# Shaping a nanobody against an AlpA family regulator

An isoleucine sits on a helix at the center of this binding site, with three aromatic side chains of the starting nanobody gathered around it. It belongs to the target, an AlpA family transcriptional regulator from Paracoccaceae.

Target sequence: MDKNRLLSRDEVAEIYGISKRFLETAAMRDASPPAVRLGHRTVRYRVADIEAWIEAQTGTTTDRSGSG

Starting nanobody (VHH): QVQLQESGGGLVQAGGSLRLSCAASAAIDGFFFHGWYRQAPGKERAAAAAAYRSGSTRAADSVKGRFTISRDNAKNTVYLQMNSLKPEDTAVYYCAAIRFDGGILLYWGQGTQVTVSS

Every structure and binding outcome here comes from a structure prediction model, and none is measured. Each mutant is built on and compared with the baseline, the best design so far. Substitutions are always in the binder, whose variable loops are CDR1, CDR2 and CDR3. Numbering runs sequentially along each chain and follows no antibody scheme.

## The aromatic contacts and their neighbors

What does Tyr52→Lys + Arg53→Asn do in CDR2?

Prediction: The calculation strongly disfavors it. In the baseline, both residues lean on target Tyr16, and binder Tyr52 also covers target Glu51 and Ile54, hydrogen bonding to the Glu51 backbone. The mutant cannot be placed reliably. Losing the ring is a plausible cause, though the two substitutions are not separated.

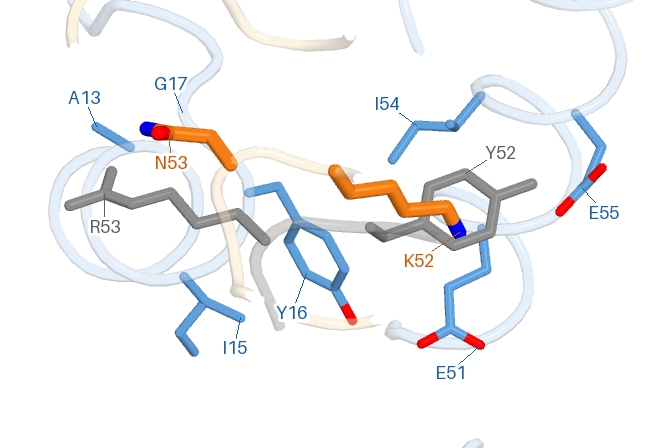
Tyr52→Lys + Arg53→Asn near target Tyr16, Glu51 and Ile54, with old side chains gray, new ones orange and target residues blue. Dashes in these pictures mark polar contacts in a single prediction; the text counts only contacts that most of the models share.

How does Phe33→Glu + Arg58→Tyr fare?

Prediction: This mutant is strongly disfavored. Binder Phe33, in CDR1, rests on target Ile54, Glu55 and Thr58, while Arg58 in CDR2 forms a salt bridge with that same Glu55. No dependable complex emerges afterward. Adding a negative charge and removing a positive one probably suits this acidic helix poorly.

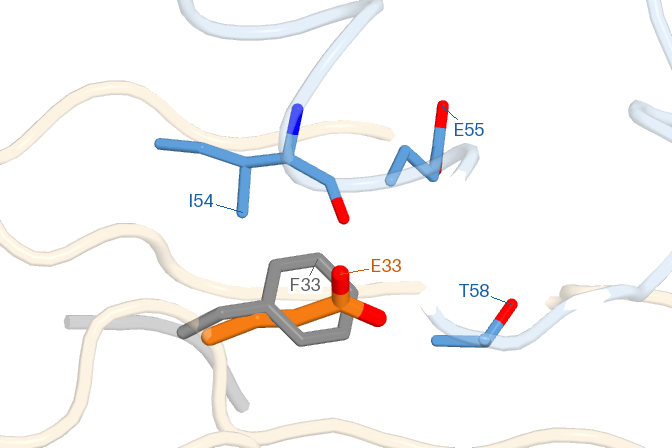
Phe33→Glu, laid onto the baseline pose, beside target Ile54, Glu55 and Thr58.

What happens with Phe100→Val in CDR3?

Prediction: It is disfavored by the calculation. The phenylalanine lies against target Ser19 and Phe22, and with valine the binder's position becomes uncertain. Valine is also hydrophobic, but may be too short to reach this patch.

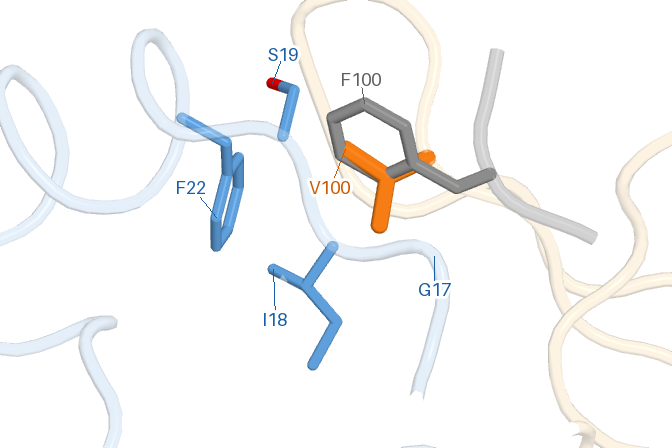
Phe100→Val with target Ile18, Ser19 and Phe22.

What is the effect of Tyr52→Val alone?

Prediction: The calculation disfavors the substitution. Tyrosine spans target Tyr16, Glu51 and Ile54, whereas the valine mutant has no well-defined placement. A small branched side chain presumably cannot cover the same surface as a ring.

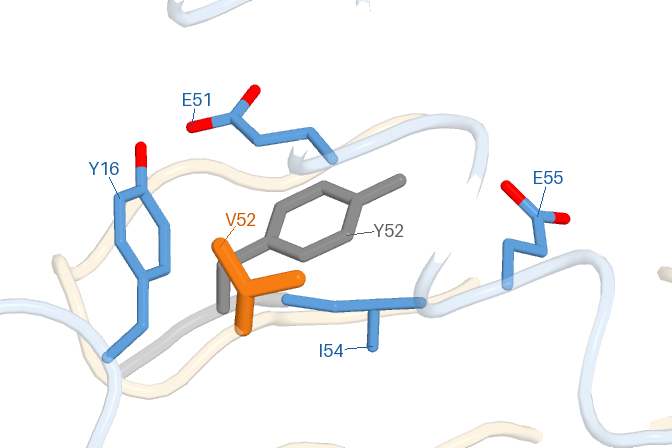
Tyr52→Val among target Tyr16, Glu51, Ile54 and Glu55.

How does Arg53→Tyr + Phe100→Ile compare with the baseline?

Prediction: It is neither favored nor disfavored, and is not kept. Where arginine meets only target Tyr16, tyrosine lies along Glu14 through Gly17. Binder Ile100 retains target Phe22 and exchanges Ser19 for Ile18. Elsewhere, binder Ser54 gains hydrogen bonds to the backbone of target Ile15, but some contacts with target Thr58 and the bond to the Glu51 backbone disappear. Gains and losses may cancel.

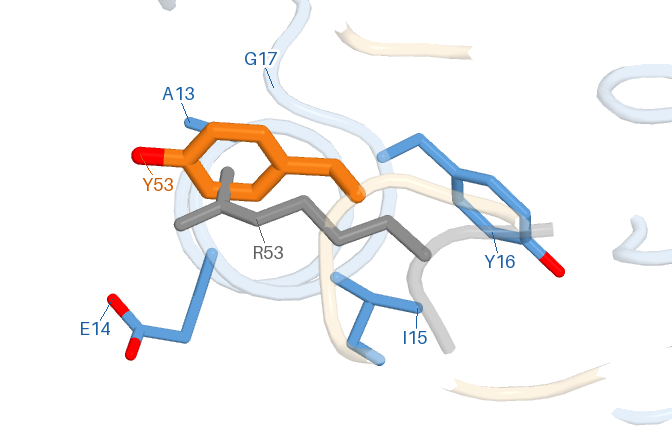
Arg53→Tyr alongside target Glu14, Ile15, Tyr16 and Gly17.

What follows from Arg53→Glu + Ser54→Tyr?

Prediction: The pair is heavily disfavored. Both original CDR2 residues touch target Tyr16, the serine with a hydrogen bond, and the mutant finds no convincing fit. Glutamate might be repelled by nearby target acids, or tyrosine might crowd the serine's space.

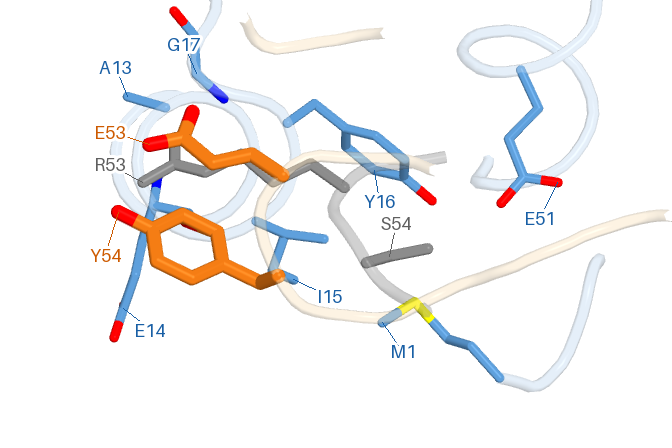
Arg53→Glu + Ser54→Tyr near target Glu14, Tyr16 and Glu51.

What about Ser54→Gly + Leu106→Gln?

Prediction: The calculation disfavors this mutant, so the starting design remains the baseline. Glycine removes the hydroxyl that bonds to target Tyr16, and glutamine puts a polar group where a CDR3 leucine rests on target Thr58. Either could matter, and the modelled complex is too uncertain to tell.

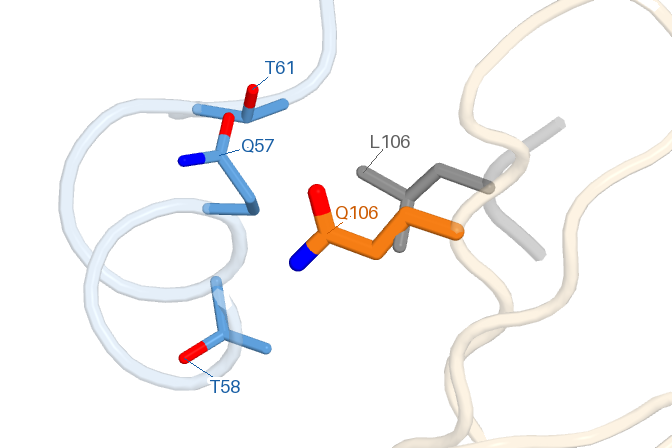
Leu106→Gln with target Gln57, Thr58 and Thr61.

## Along the helix bearing target Ile54

What does Tyr52→Phe + Ile98→Leu do?

Prediction: It is strongly favored by the calculation, and both substitutions enter the baseline. Binder Phe52 keeps target Glu51 and Ile54 but gives up Tyr16 and the backbone hydrogen bond. In CDR3, Ile98 touches only target Gln57, while leucine reaches Ile54 as well. Branching farther from the backbone may let it cover that hydrophobic center more fully. The gain comes despite binder Ser54 losing its hydrogen bond to target Tyr16, and binder Ile104 leaving target Gln57.

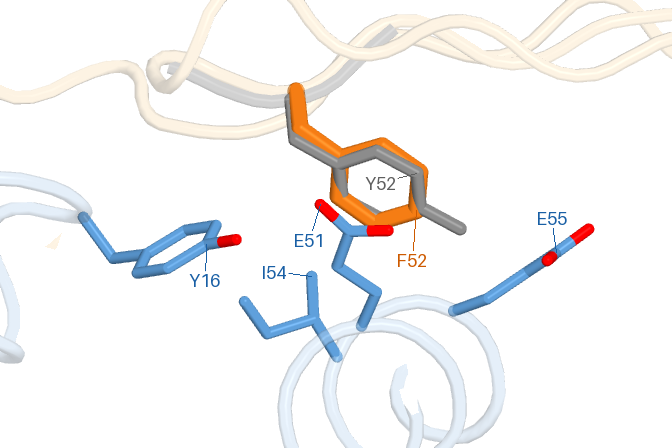
Tyr52→Phe among target Tyr16, Glu51, Ile54 and Glu55.

How does the interface respond to Arg58→Trp?

Prediction: The calculation strongly disfavors it. In this baseline, the arginine forms salt bridges with both target Glu51 and Glu55. Bulky, neutral tryptophan cannot supply that charge pairing, which may be why the mutant has no trustworthy pose.

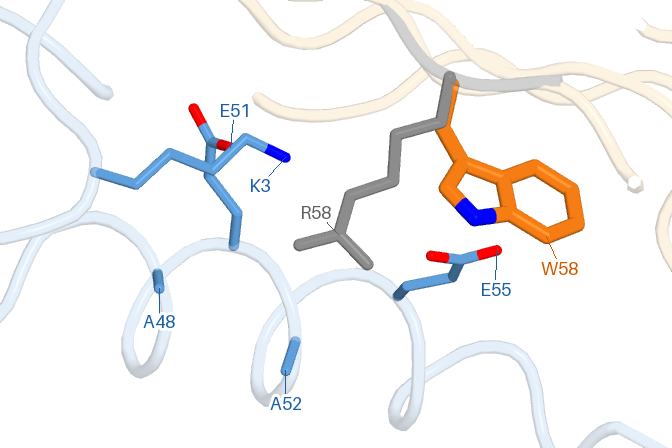
Arg58→Trp, laid onto the baseline pose, near target Lys3, Glu51 and Glu55.

What happens when Phe52→Tyr restores the original ring?

Prediction: The calculation has no real preference, and Phe52 stays. Tyrosine keeps the contacts with target Glu51 and Ile54, adds Tyr16, and hydrogen bonds to Glu55 and the Glu51 backbone, all without evident benefit. Because this mutant differs from the starting design only by Ile98→Leu, it points to the leucine as the main source of the earlier gain.

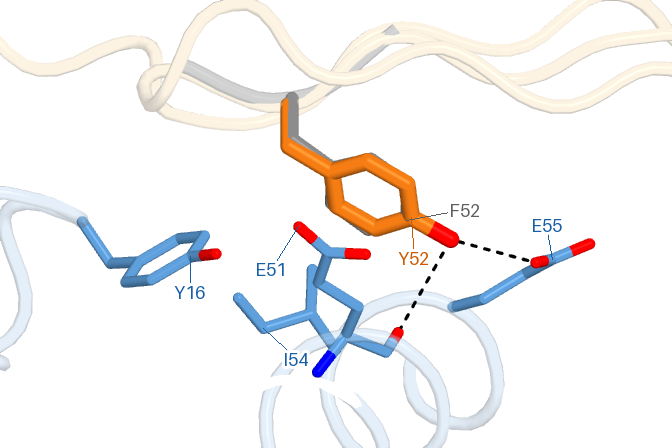
Phe52→Tyr with target Tyr16, Glu51, Ile54 and Glu55.

How does Arg58→Tyr + Ile104→Trp fare?

Prediction: It is disfavored by a wide margin. The arginine's salt bridges to target Glu51 and Glu55 are no longer possible, and a large ring replaces the CDR3 isoleucine lying against target Phe22 and Trp53. No reliable arrangement is found. Lost charge would fit the other Arg58 mutants, although crowding may contribute.

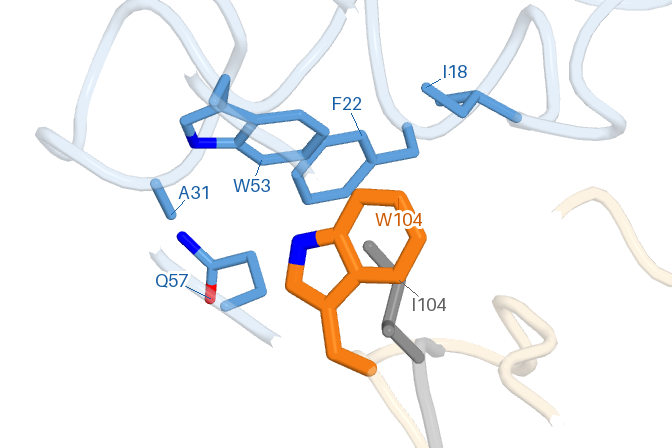
Ile104→Trp near target Phe22, Trp53 and Gln57.

What is the outcome of Phe52→Tyr + Ser54→Arg?

Prediction: This combination is disfavored. Tyrosine again adds target Tyr16 and a hydrogen bond to Glu55. Arginine trades the serine's contacts with target Tyr16 and Glu51 for Glu14 and Ile15, including a backbone hydrogen bond to the latter. The binder shifts, and its Ser56 loses a hydrogen bond to target Glu51 while its Phe100 leaves target Ser19. Since Phe52→Tyr alone is neutral, arginine is the likely cause.

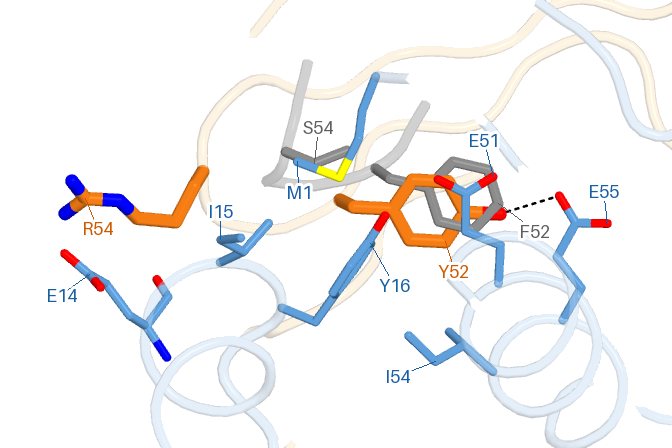
Phe52→Tyr + Ser54→Arg near target Glu14, Ile15, Tyr16 and Glu55.

What does Leu98→Gly do?

Prediction: The calculation heavily disfavors it. The side chain that covers target Ile54 and Gln57 is gone, and the binder cannot be positioned with confidence. Glycine probably leaves a gap at the center and may also loosen CDR3.

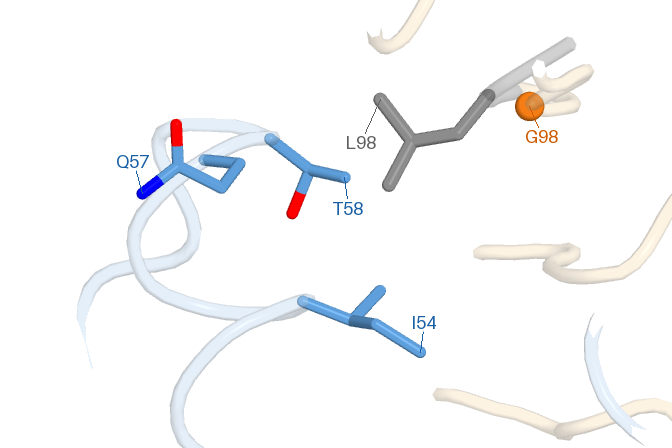
Leu98→Gly beside target Ile54, Gln57 and Thr58.

## Around target Tyr16, Gly17 and Phe22

How does Phe32→Ile in CDR1 compare?

Prediction: It is favored by the calculation and joins the baseline. Phenylalanine touches target Ile18 and Ile54, while isoleucine touches Gly17 and Ile54. Binder Ile104 also moves from target Phe22 to Gln57. A compact hydrophobic side chain may fit more comfortably between the target's loop and helix, though the contacts alone do not establish this.

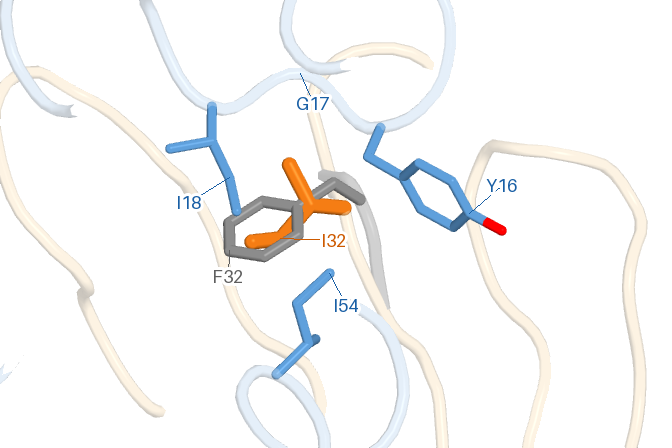
Phe32→Ile with target Gly17, Ile18 and Ile54.

What happens with Ser54→Val?

Prediction: The mutant is disfavored. Valine keeps the serine's contact with target Tyr16 and adds Ile15, while binder Arg58 switches its salt bridge from target Glu51 to Glu55. These contacts offer no clear explanation, but a small polar residue may suit this edge better.

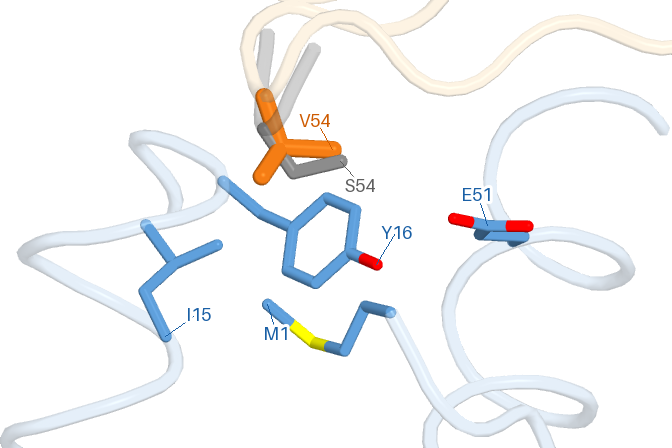
Ser54→Val near target Ile15, Tyr16 and Glu51.

What follows from Ile32→Tyr + Phe52→Asn?

Prediction: The calculation strongly disfavors the pair. Both baseline residues press on target Ile54, and the mutant settles into no credible complex. Enlarging one while making the other small and polar plausibly disrupts their shared hydrophobic packing.

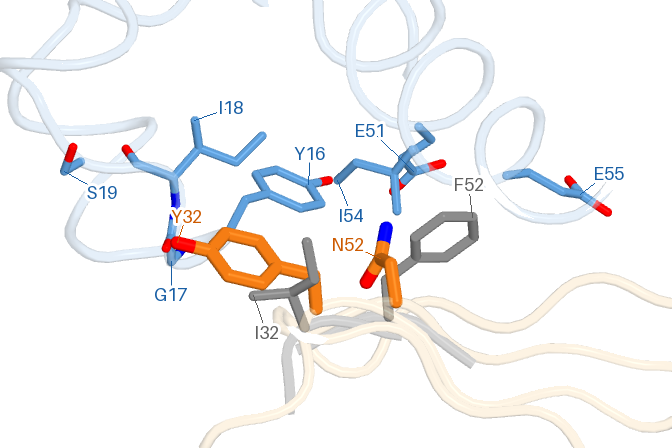
Ile32→Tyr + Phe52→Asn, laid onto the baseline pose, near target Tyr16, Gly17, Glu51 and Ile54.

How does Ile32→Tyr + Ile104→Gln fare?

Prediction: It is strongly disfavored. Binder Tyr32 keeps target Ile54 and exchanges Gly17 for Tyr16 and Ile18. Binder Gln104 hydrogen bonds to target Gln57 but loses the isoleucine's contact with Trp53, and binder Arg58 swaps target Glu51 for Glu55. Bulk at position 32 or lost hydrophobic cover at 104 could be responsible, as neither is tested alone.

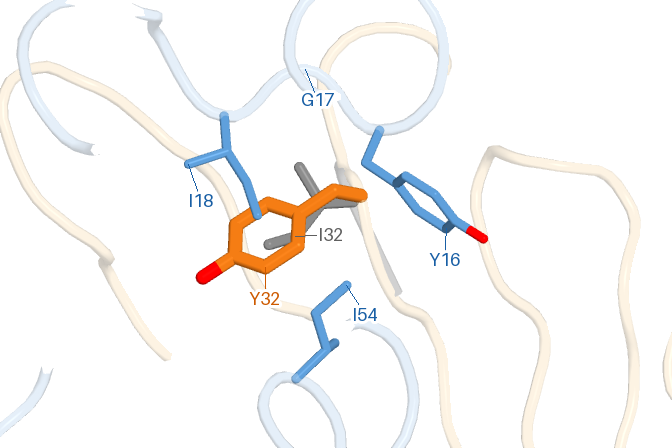
Ile32→Tyr among target Tyr16, Gly17, Ile18 and Ile54.

What does Gly102→Asp do in CDR3?

Prediction: It is neither favored nor disfavored, so glycine stays. The glycine only grazes target Phe22, and aspartate makes no lasting contact, which probably explains the indifference. Binder Arg58 is no longer close to the like-charged target Lys3, with no apparent advantage.

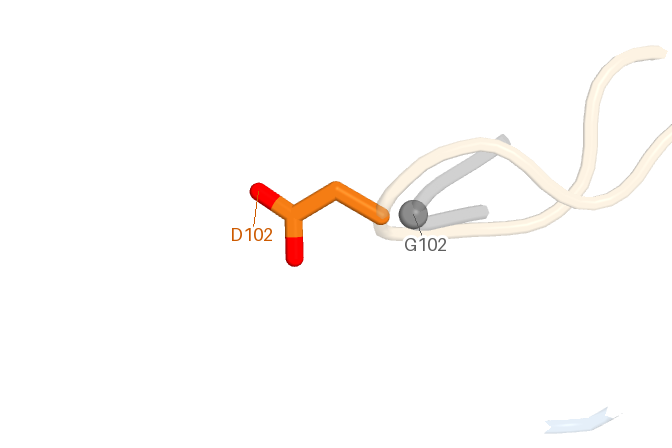
Gly102→Asp, with no target residue close enough to be drawn.

## The assembled interface

The best design carries Phe32→Ile + Tyr52→Phe + Ile98→Leu. The calculation strongly favors it over the starting nanobody and models its interface with confidence.

Final sequence: QVQLQESGGGLVQAGGSLRLSCAASAAIDGFIFHGWYRQAPGKERAAAAAAFRSGSTRAADSVKGRFTISRDNAKNTVYLQMNSLKPEDTAVYYCAALRFDGGILLYWGQGTQVTVSS

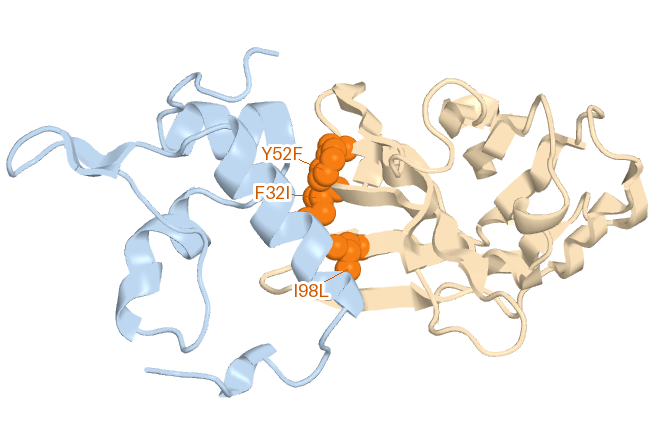
The final complex, with the target pale blue, the binder pale orange and the side chains that differ from the start as orange spheres.

## What this target wants from a binder

The predictions favor hydrophobic cover over target Ile54, supplied by binder Ile32, Phe33, Phe52 and Leu98. Leucine at 98 has the strongest support, and isoleucine is preferred to phenylalanine at 32. Position 52 appears to need a ring, with phenylalanine and tyrosine about equal.

Beside this center, they favor binder Arg58 facing target Glu51 and Glu55, and a small polar serine at binder position 54 against target Tyr16. In CDR3, hydrophobic residues at 100 and 104 cover target Phe22 and Trp53. Isoleucine is tolerated at 100, at least alongside Arg53→Tyr. Binder Tyr37 and Ser56 hydrogen bond to target Thr58 and Glu51 respectively, but their importance is untested.

The predictions argue against removing the charge at binder position 58, replacing Ser54, or shrinking to valine at 52 or 100 and glycine at 98. Glutamate at 33 or 53, tyrosine at 32, tryptophan at 104 and glutamine at 104 or 106 also merit caution, though they appear only in paired substitutions. Extra hydrogen bonds or edge contacts bring no consistent predicted gain, while well-fitted hydrophobic side chains around target Ile54 feature in both favored mutants.